Mutating a nanobody against a Spirulina DUF4160 protein

Target, a DUF4160 domain-containing protein from Spirulina: MGRVSTVRFSGLDARFYSNDHLPPHFHLEKDGEWEVKVKFLFDHEDDIFEIVYGKGPNKKQRKQILKTIRQKSENKDKPSVREKLLKEWEQKVSI

Starting binder, a nanobody (VHH): QVQLQESGGGSVQAGGSLKLSCAASGRLDRSSYLGWFRQAPGQDREFVATITWKGSTIYADSVKGRFTISRDNAKNTGYLQMNSLKPEDTAVYYCAAAVSDRYSGGSYDTYWGQGTQVTVSS

Backbone model:
């Protein structure tokens, strides 16, 4: 289990679990309150978030998370946030 | 328990097409994902594509526009249509299924096929 290095969300803990499942995702936790899976390659919000426990991120937090994972690269030679997340997932997750 | 069997691999010239199939012996449910991974000799396993029960798809950038994942839920079978094949696509292709374990409160079990060889010659 390793901390996600590609993205950072203030006050939240983002992690890849080394033994996890499809589709590619990371876990995002508000300490003791909730946890969600973020399926960062999907386009639609209803496909991206899956609640593990608790109420999950509120509307403002969801908007910020979505904005972050949807960030495009500045040019063709640099990977997008989603491409970086996928590479990190491939390195850290066994399924 | 789910067992997966890939078929449709083989040798083809660059620019050619192949269609892989993945037949599941156990029943997949509405929470299940099907996916394809590939591994070339001396390389790490690489994600290729995944599909939800409802048909939403995700592709690795290296295959977008060339490969199409699909599934037939009634036949319990997944497919990978591979077009415009390149020598770099040469690998063993593995089907995978992620199935929710309803007894464990929404955790998933992952099942793998044995793999099918795809060889693309120039």

The site centres on a target loop containing His21, Leu22 and Pro23. Nearby are the target's Lys39, Leu41 and Phe42, a helical face carrying Leu86, Trp89 and Glu90, and the terminal Ile95. The binder meets them with its three complementarity-determining regions (CDRs) and its framework. Numbering is sequential along each chain and follows no antibody scheme.

Every structure and binding effect here is a computed prediction, and none has been measured. Each mutant is made from, and compared with, the current lead, which at first is the starting design.

T110I alters the binder's CDR3, where Thr110 rests against the target's Ile95. Is complex formation predicted to be favoured or disfavoured?

Result: Disfavoured. The mutant has no reliably modelled position on the target. Isoleucine replaces a hydroxyl with hydrocarbon, so this spot may prefer a polar group despite its hydrophobic neighbour.

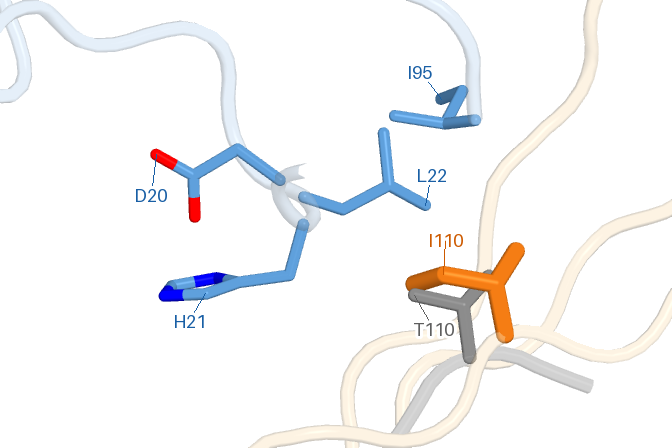
T110I near Asp20, His21, Leu22 and Ile95, with the old side chain gray, the new one orange and target residues blue. Only one of the repeated predictions is pictured each time, with dashes for its possible hydrogen bonds; only those that persist from model to model count as bonds in the text.

Y33V and G35R both change CDR1. Tyr33 lies against the target's Leu22 and Pro23 and hydrogen-bonds to its Lys39, while Gly35 grazes that leucine. What is the predicted effect on binding?

Result: Negative. No dependable complex emerges. Valine cannot make tyrosine's hydrogen bond, and arginine brings bulk and charge toward a leucine, so either could be responsible.

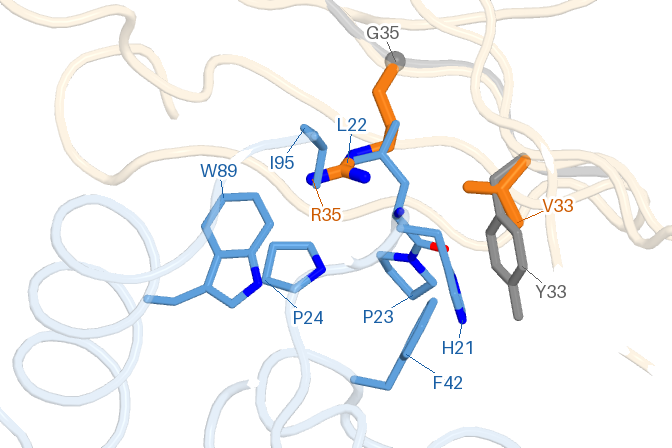
Y33V and G35R, laid onto the lead's pose, near the target's Leu22, Pro23 and Trp89.

Y33F removes the hydroxyl that bonds to the target's Lys39, and A98L enlarges a CDR3 alanine touching the target's Leu22. For someone deciding whether to order this mutant, is it expected to bind better or worse?

Result: Worse. Its placement is uncertain. The missing hydroxyl, crowding by the larger leucine, or both may explain this.

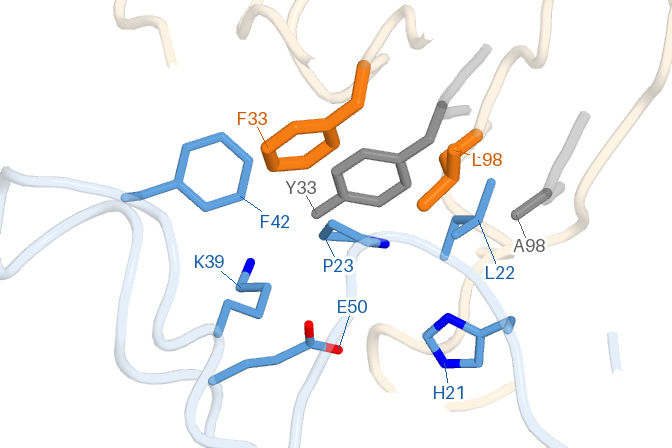
Y33F and A98L near the target's His21, Leu22, Pro23 and Lys39.

Assume G35I is introduced alone, at the CDR1 glycine that brushes the target's Leu22. Is binding predicted to drop?

Result: Yes, it is predicted to drop, and the docking becomes unreliable. Since the arginine mutant also fares badly, the space over the target's Leu22 probably has no room for a large side chain, even a hydrophobic one.

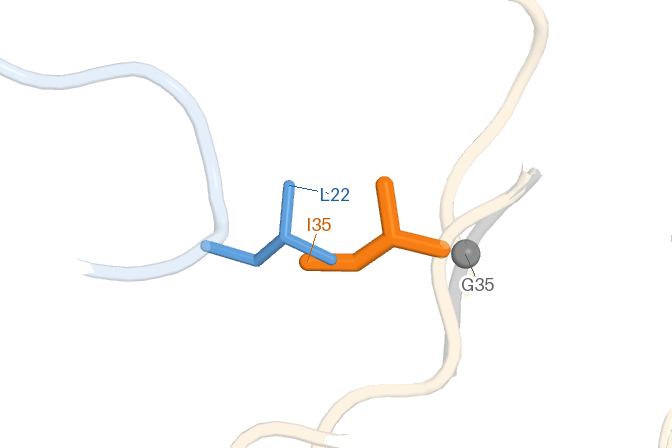
G35I, laid onto the lead's pose, beside the target's Leu22.

I58F puts an aromatic ring in CDR2, where Ile58 contacts the target's Leu41 and Phe42. Is it predicted to strengthen or weaken binding?

Result: It is predicted to weaken it, leaving no trustworthy binding geometry. Phenylalanine suits these neighbours chemically, so its size or shape is the likelier problem.

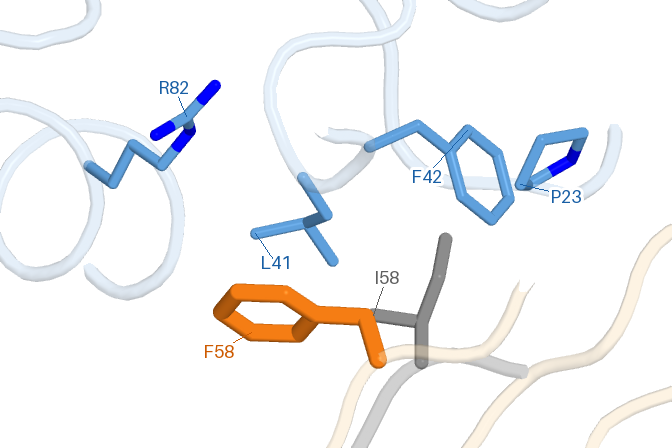
I58F near the target's Pro23, Leu41 and Phe42.

A98E introduces an acid at the CDR3 alanine touching the target's Leu22. Does the prediction favour or disfavour complex formation?

Result: It disfavours it, and the binder's orientation is unresolved. Burying a charge against leucine is costly, and the earlier A98L mutant suggests that added bulk may also matter.

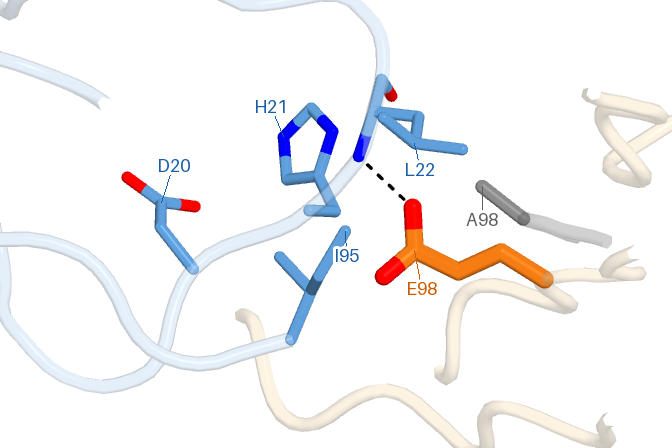
A98E near the target's Asp20, His21, Leu22 and Ile95.

G106A adds a methyl group to a CDR3 glycine that just reaches the target's Lys37. What is the predicted effect on binding?

Result: Neutral. The backbone of Ala106 hydrogen-bonds to the target's Lys37, and the binder's Phe47 picks up the target's Leu41. These extra contacts bring no clear predicted gain, and the mutation is not kept.

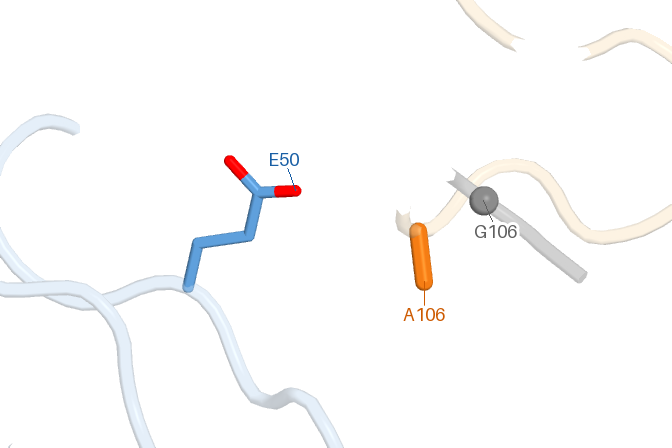
G106A near the target's Glu50.

T57A and I58D change adjacent CDR2 residues. Thr57 has no lasting target contact, while Ile58 sits against the target's Leu41 and Phe42. Would this mutant, if ordered, be expected to bind better or worse?

Result: Worse. It cannot be placed with confidence. A carboxylate facing hydrophobic side chains is the likelier cause, although T57A may contribute.

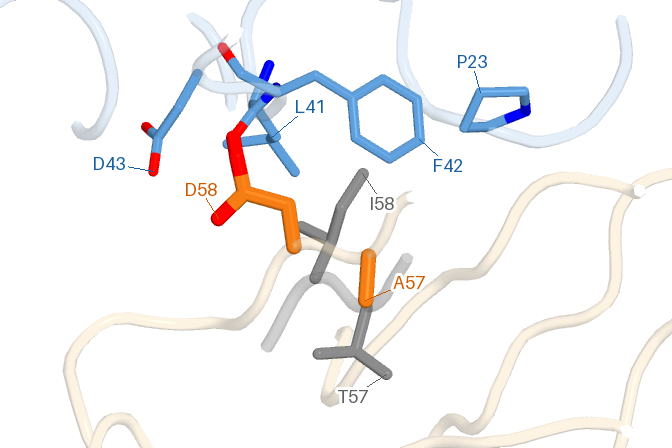
T57A and I58D near the target's Leu41, Phe42 and Asp43.

Suppose Y108T shortens the CDR3 tyrosine lying against the target's His21. Is binding predicted to drop?

Result: Yes, a drop is predicted, with no well-defined complex. Threonine probably cannot replace the broad surface that an aromatic ring offers a histidine.

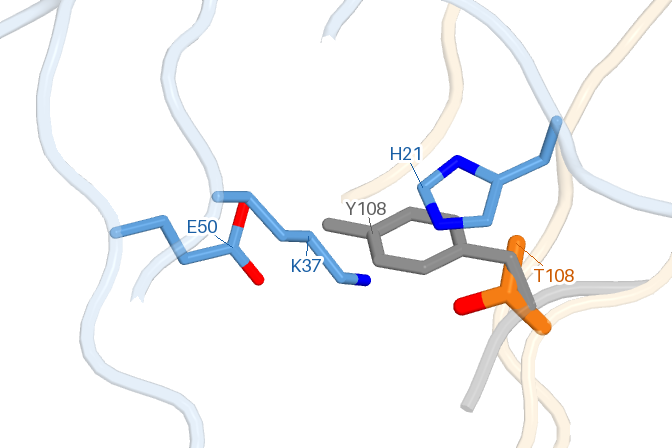
Y108T near the target's His21, Lys37 and Glu50.

T50D and S56W alter CDR2. Thr50 lightly touches the target's Leu22 and Pro23, and Ser56 contacts the target's Phe42. Is the pair predicted to strengthen or weaken binding?

Result: It is predicted to weaken it. The modelled arrangement is unreliable. A charge beside nonpolar residues and a large ring in place of serine are both plausible causes.

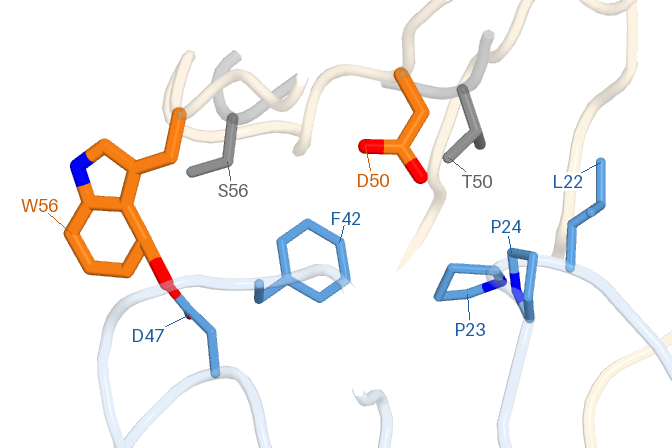
T50D and S56W near the target's Leu22, Pro23, Phe42 and Asp47.

T110N places an amide at the CDR3 threonine resting on the target's Ile95. Is complex formation predicted to be favoured or disfavoured?

Result: Strongly favoured, and this mutant becomes the current lead. Asn110 keeps the contact with the target's Ile95, adds one with its His21 and hydrogen-bonds to the backbone of its Asp20. The binder's Phe47 also gains the target's Leu41. The amide probably anchors CDR3 to the target loop with a bond that isoleucine could not supply.

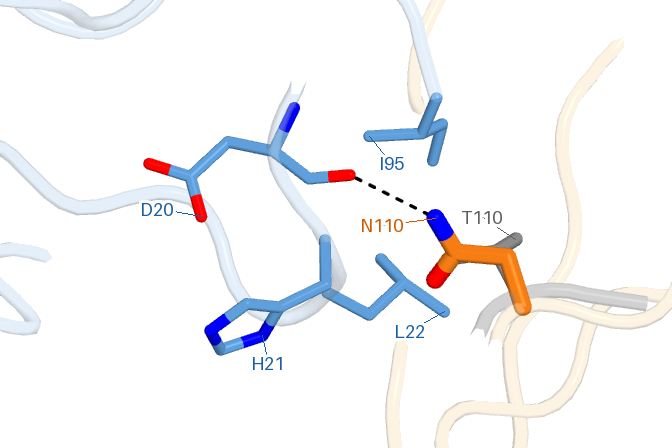
T110N near the target's Asp20, His21, Leu22 and Ile95.

L34F enlarges a CDR1 leucine that skims the target's Leu22, and Y108R replaces the CDR3 ring on the target's His21. How is binding predicted to respond?

Result: Negatively. Arg108 still touches the target's His21 and forms a salt bridge with its Glu50, but lies close to its positively charged Lys37. Phe34 has no steady target contact. At the target's Leu22, the binder gains a hydrogen bond from Asn110 to the backbone but loses packing by Phe47. As with Y108T, losing the ring may be costly, and charge repulsion or L34F could add to that.

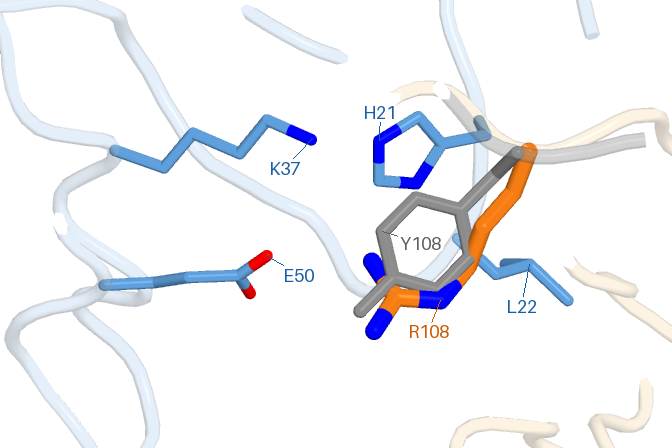
Y108R near the target's His21, Lys37 and Glu50.

R30S changes a CDR1 residue with no stable target contact, and I58G removes the CDR2 side chain lying on the target's Leu41 and Phe42. If this mutant were ordered, should it be expected to bind better or worse?

Result: Much better, and both mutations join T110N in the current lead. Ser30 makes no steady contact, and Gly58 only grazes the target's Leu41 and Phe42. However, the binder's Thr50 now packs against that phenylalanine, and its Ser56 hydrogen-bonds to the target's Asp47. Removing bulk may let CDR2 settle closer, which would fit the poor showing of I58F, but the two mutations' shares are not separated here.

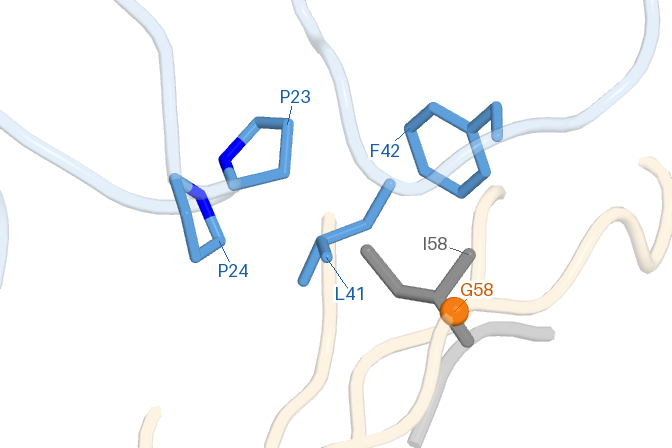
I58G near the target's Pro23, Pro24, Leu41 and Phe42.

Assume S100P is made at a CDR3 serine with no persistent target contact. Is binding predicted to drop?

Result: No, it is predicted to stay level. Pro100 also stays clear of the target, and the loop apparently tolerates its restricted backbone. The lead is unchanged.

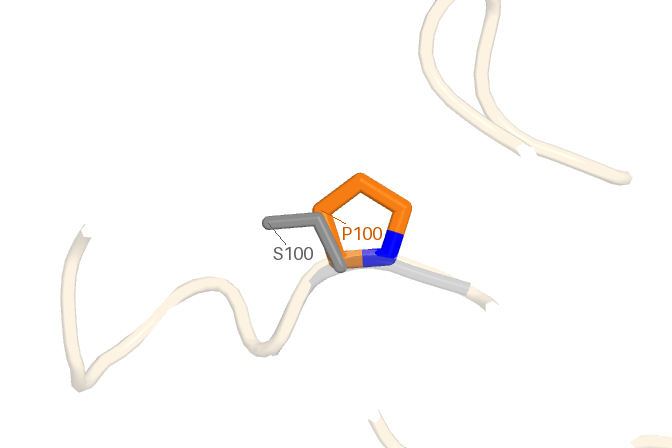
S100P, with no target residue close enough to draw.

S100P and G105P together put prolines at two CDR3 positions that lack steady target contacts. Is this predicted to strengthen or weaken binding?

Result: Neither; predicted binding stays about the same. Neither proline engages the target, and any stiffening of the loop brings no evident benefit, so they are not kept.

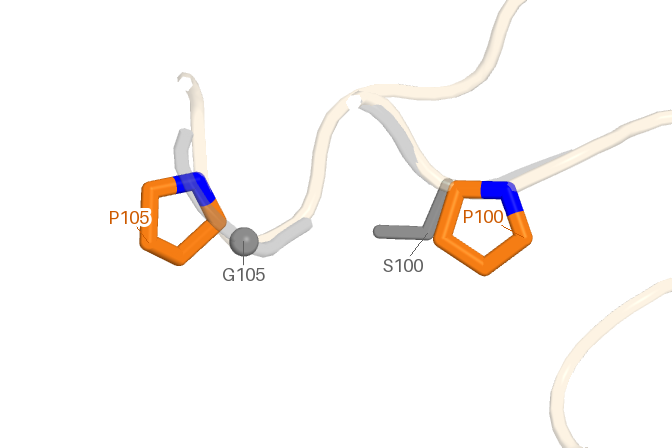
S100P and G105P, with no target residue close enough to draw.

L34M changes the CDR1 leucine that skims the target's Leu22, alongside S100P at the non-contacting CDR3 serine. Is complex formation favoured or disfavoured in the prediction?

Result: Neither. Met34 touches the target's Leu22 just as lightly, and Pro100 makes no lasting contact. Methionine resembles leucine in size and hydrophobicity, which probably makes the exchange harmless. The lead stands.

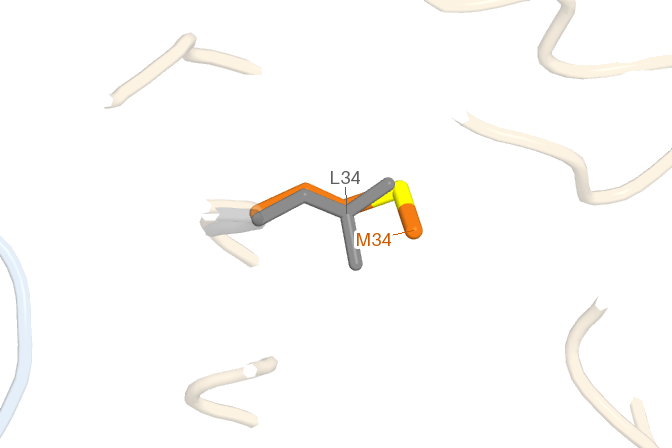
L34M, with no target residue close enough to draw.

S56Y replaces the CDR2 serine that contacts the target's Phe42 and bonds to its Asp47. G106R replaces the CDR3 glycine whose backbone, in the current lead, bonds to the target's Lys37. What is the predicted effect on binding?

Result: Negative. Tyr56 leans on the target's Asp47 without the hydrogen bond and loses its Phe42. Arg106 only brushes the target's Lys37 and Val52, and the backbone bond disappears. Either larger side chain may spoil a close fit.

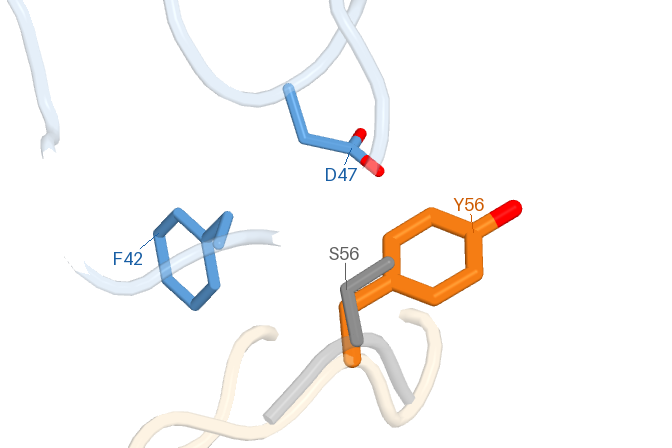
S56Y near the target's Phe42 and Asp47.

G58I and N110T restore starting residues. CDR2's Gly58 grazes the target's Leu41 and Phe42, while CDR3's Asn110 touches the target's His21 and Ile95 and bonds to its Asp20 backbone. Before placing an order, should one expect better or worse binding?

Result: Far worse. Thr110 makes only glancing contacts and no hydrogen bond. Ile58 again packs against the target's Leu41 and Phe42, but the binder's Thr50 loses that phenylalanine and its Ser56 loses the bond to the target's Asp47. Ser30 is still present, so R30S alone does not sustain the predicted gains.

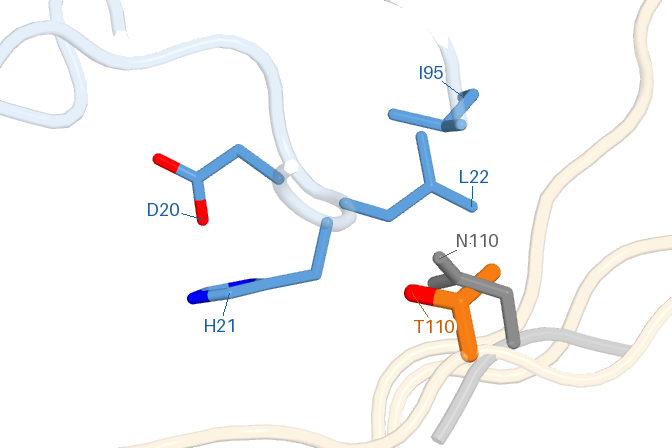
N110T near the target's Asp20, His21, Leu22 and Ile95.

Suppose L34G removes the CDR1 side chain near the target's Leu22, while S56M replaces the CDR2 serine touching the target's Phe42 and bonded to its Asp47. Is binding predicted to drop?

Result: Yes, it is predicted to drop. Gly34 still skims the target's Leu22, and Met56 contacts both of serine's partners but loses the hydrogen bond. New packing by the binder's Phe47 on the target's Trp89, and its Thr50 on the target's Pro24, does not compensate. The lost bond may be responsible, or glycine may loosen the binder's fold.

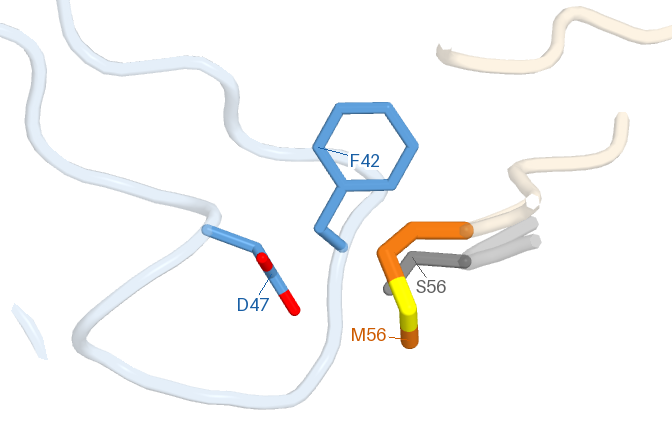
S56M near the target's Phe42 and Asp47.

The best design overall carries R30S, I58G and T110N. It is predicted to bind far better than the starting design, and its interface is modelled with confidence.

Final binder: QVQLQESGGGSVQAGGSLKLSCAASGRLDSSSYLGWFRQAPGQDREFVATITWKGSTGYADSVKGRFTISRDNAKNTGYLQMNSLKPEDTAVYYCAAAVSDRYSGGSYDNYWGQGTQVTVSS

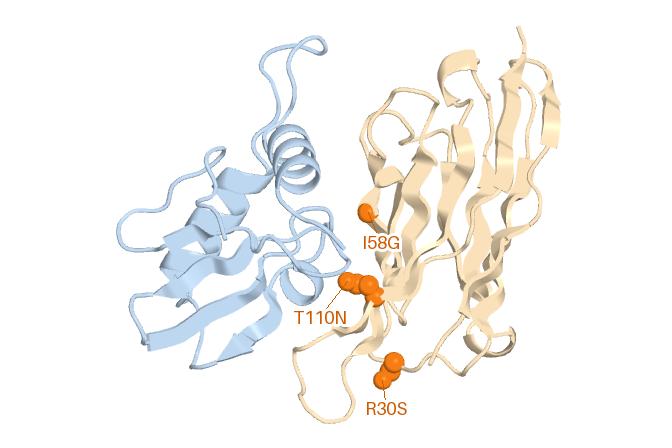
The final complex, with the target pale blue, the binder pale orange and side chains that differ from the start as orange spheres.

The predictions favour a binder that encloses the target's Leu22 without crowding it. The binder's Tyr33, Phe37, Phe47 and Ala98 pack around that leucine, with Tyr33 also bonding to the target's Lys39. Binder positions 35 and 98 do best as glycine and alanine, since every mutant with bulk or charge there fares worse. The binder's Phe37, Phe47 and Trp112 cover the target's helical face and Ile95, although they are never varied.

In CDR3, the predictions favour an aromatic ring at 108 against the target's His21, and asparagine at 110 to bond with the target's Asp20 backbone. T110N is the clearest gain from a single mutation. Glycine or alanine at binder position 106 allows a backbone bond to the target's Lys37.

In CDR2, they favour small residues around the target's Phe42: glycine at 58, threonine at 50, and serine at 56 to bond with the target's Asp47. Much of this evidence comes from paired mutations, so it is less certain. The changes to avoid are large side chains at binder positions 35, 56, 58 and 98, and charges facing the target's Leu22, Leu41 or Phe42.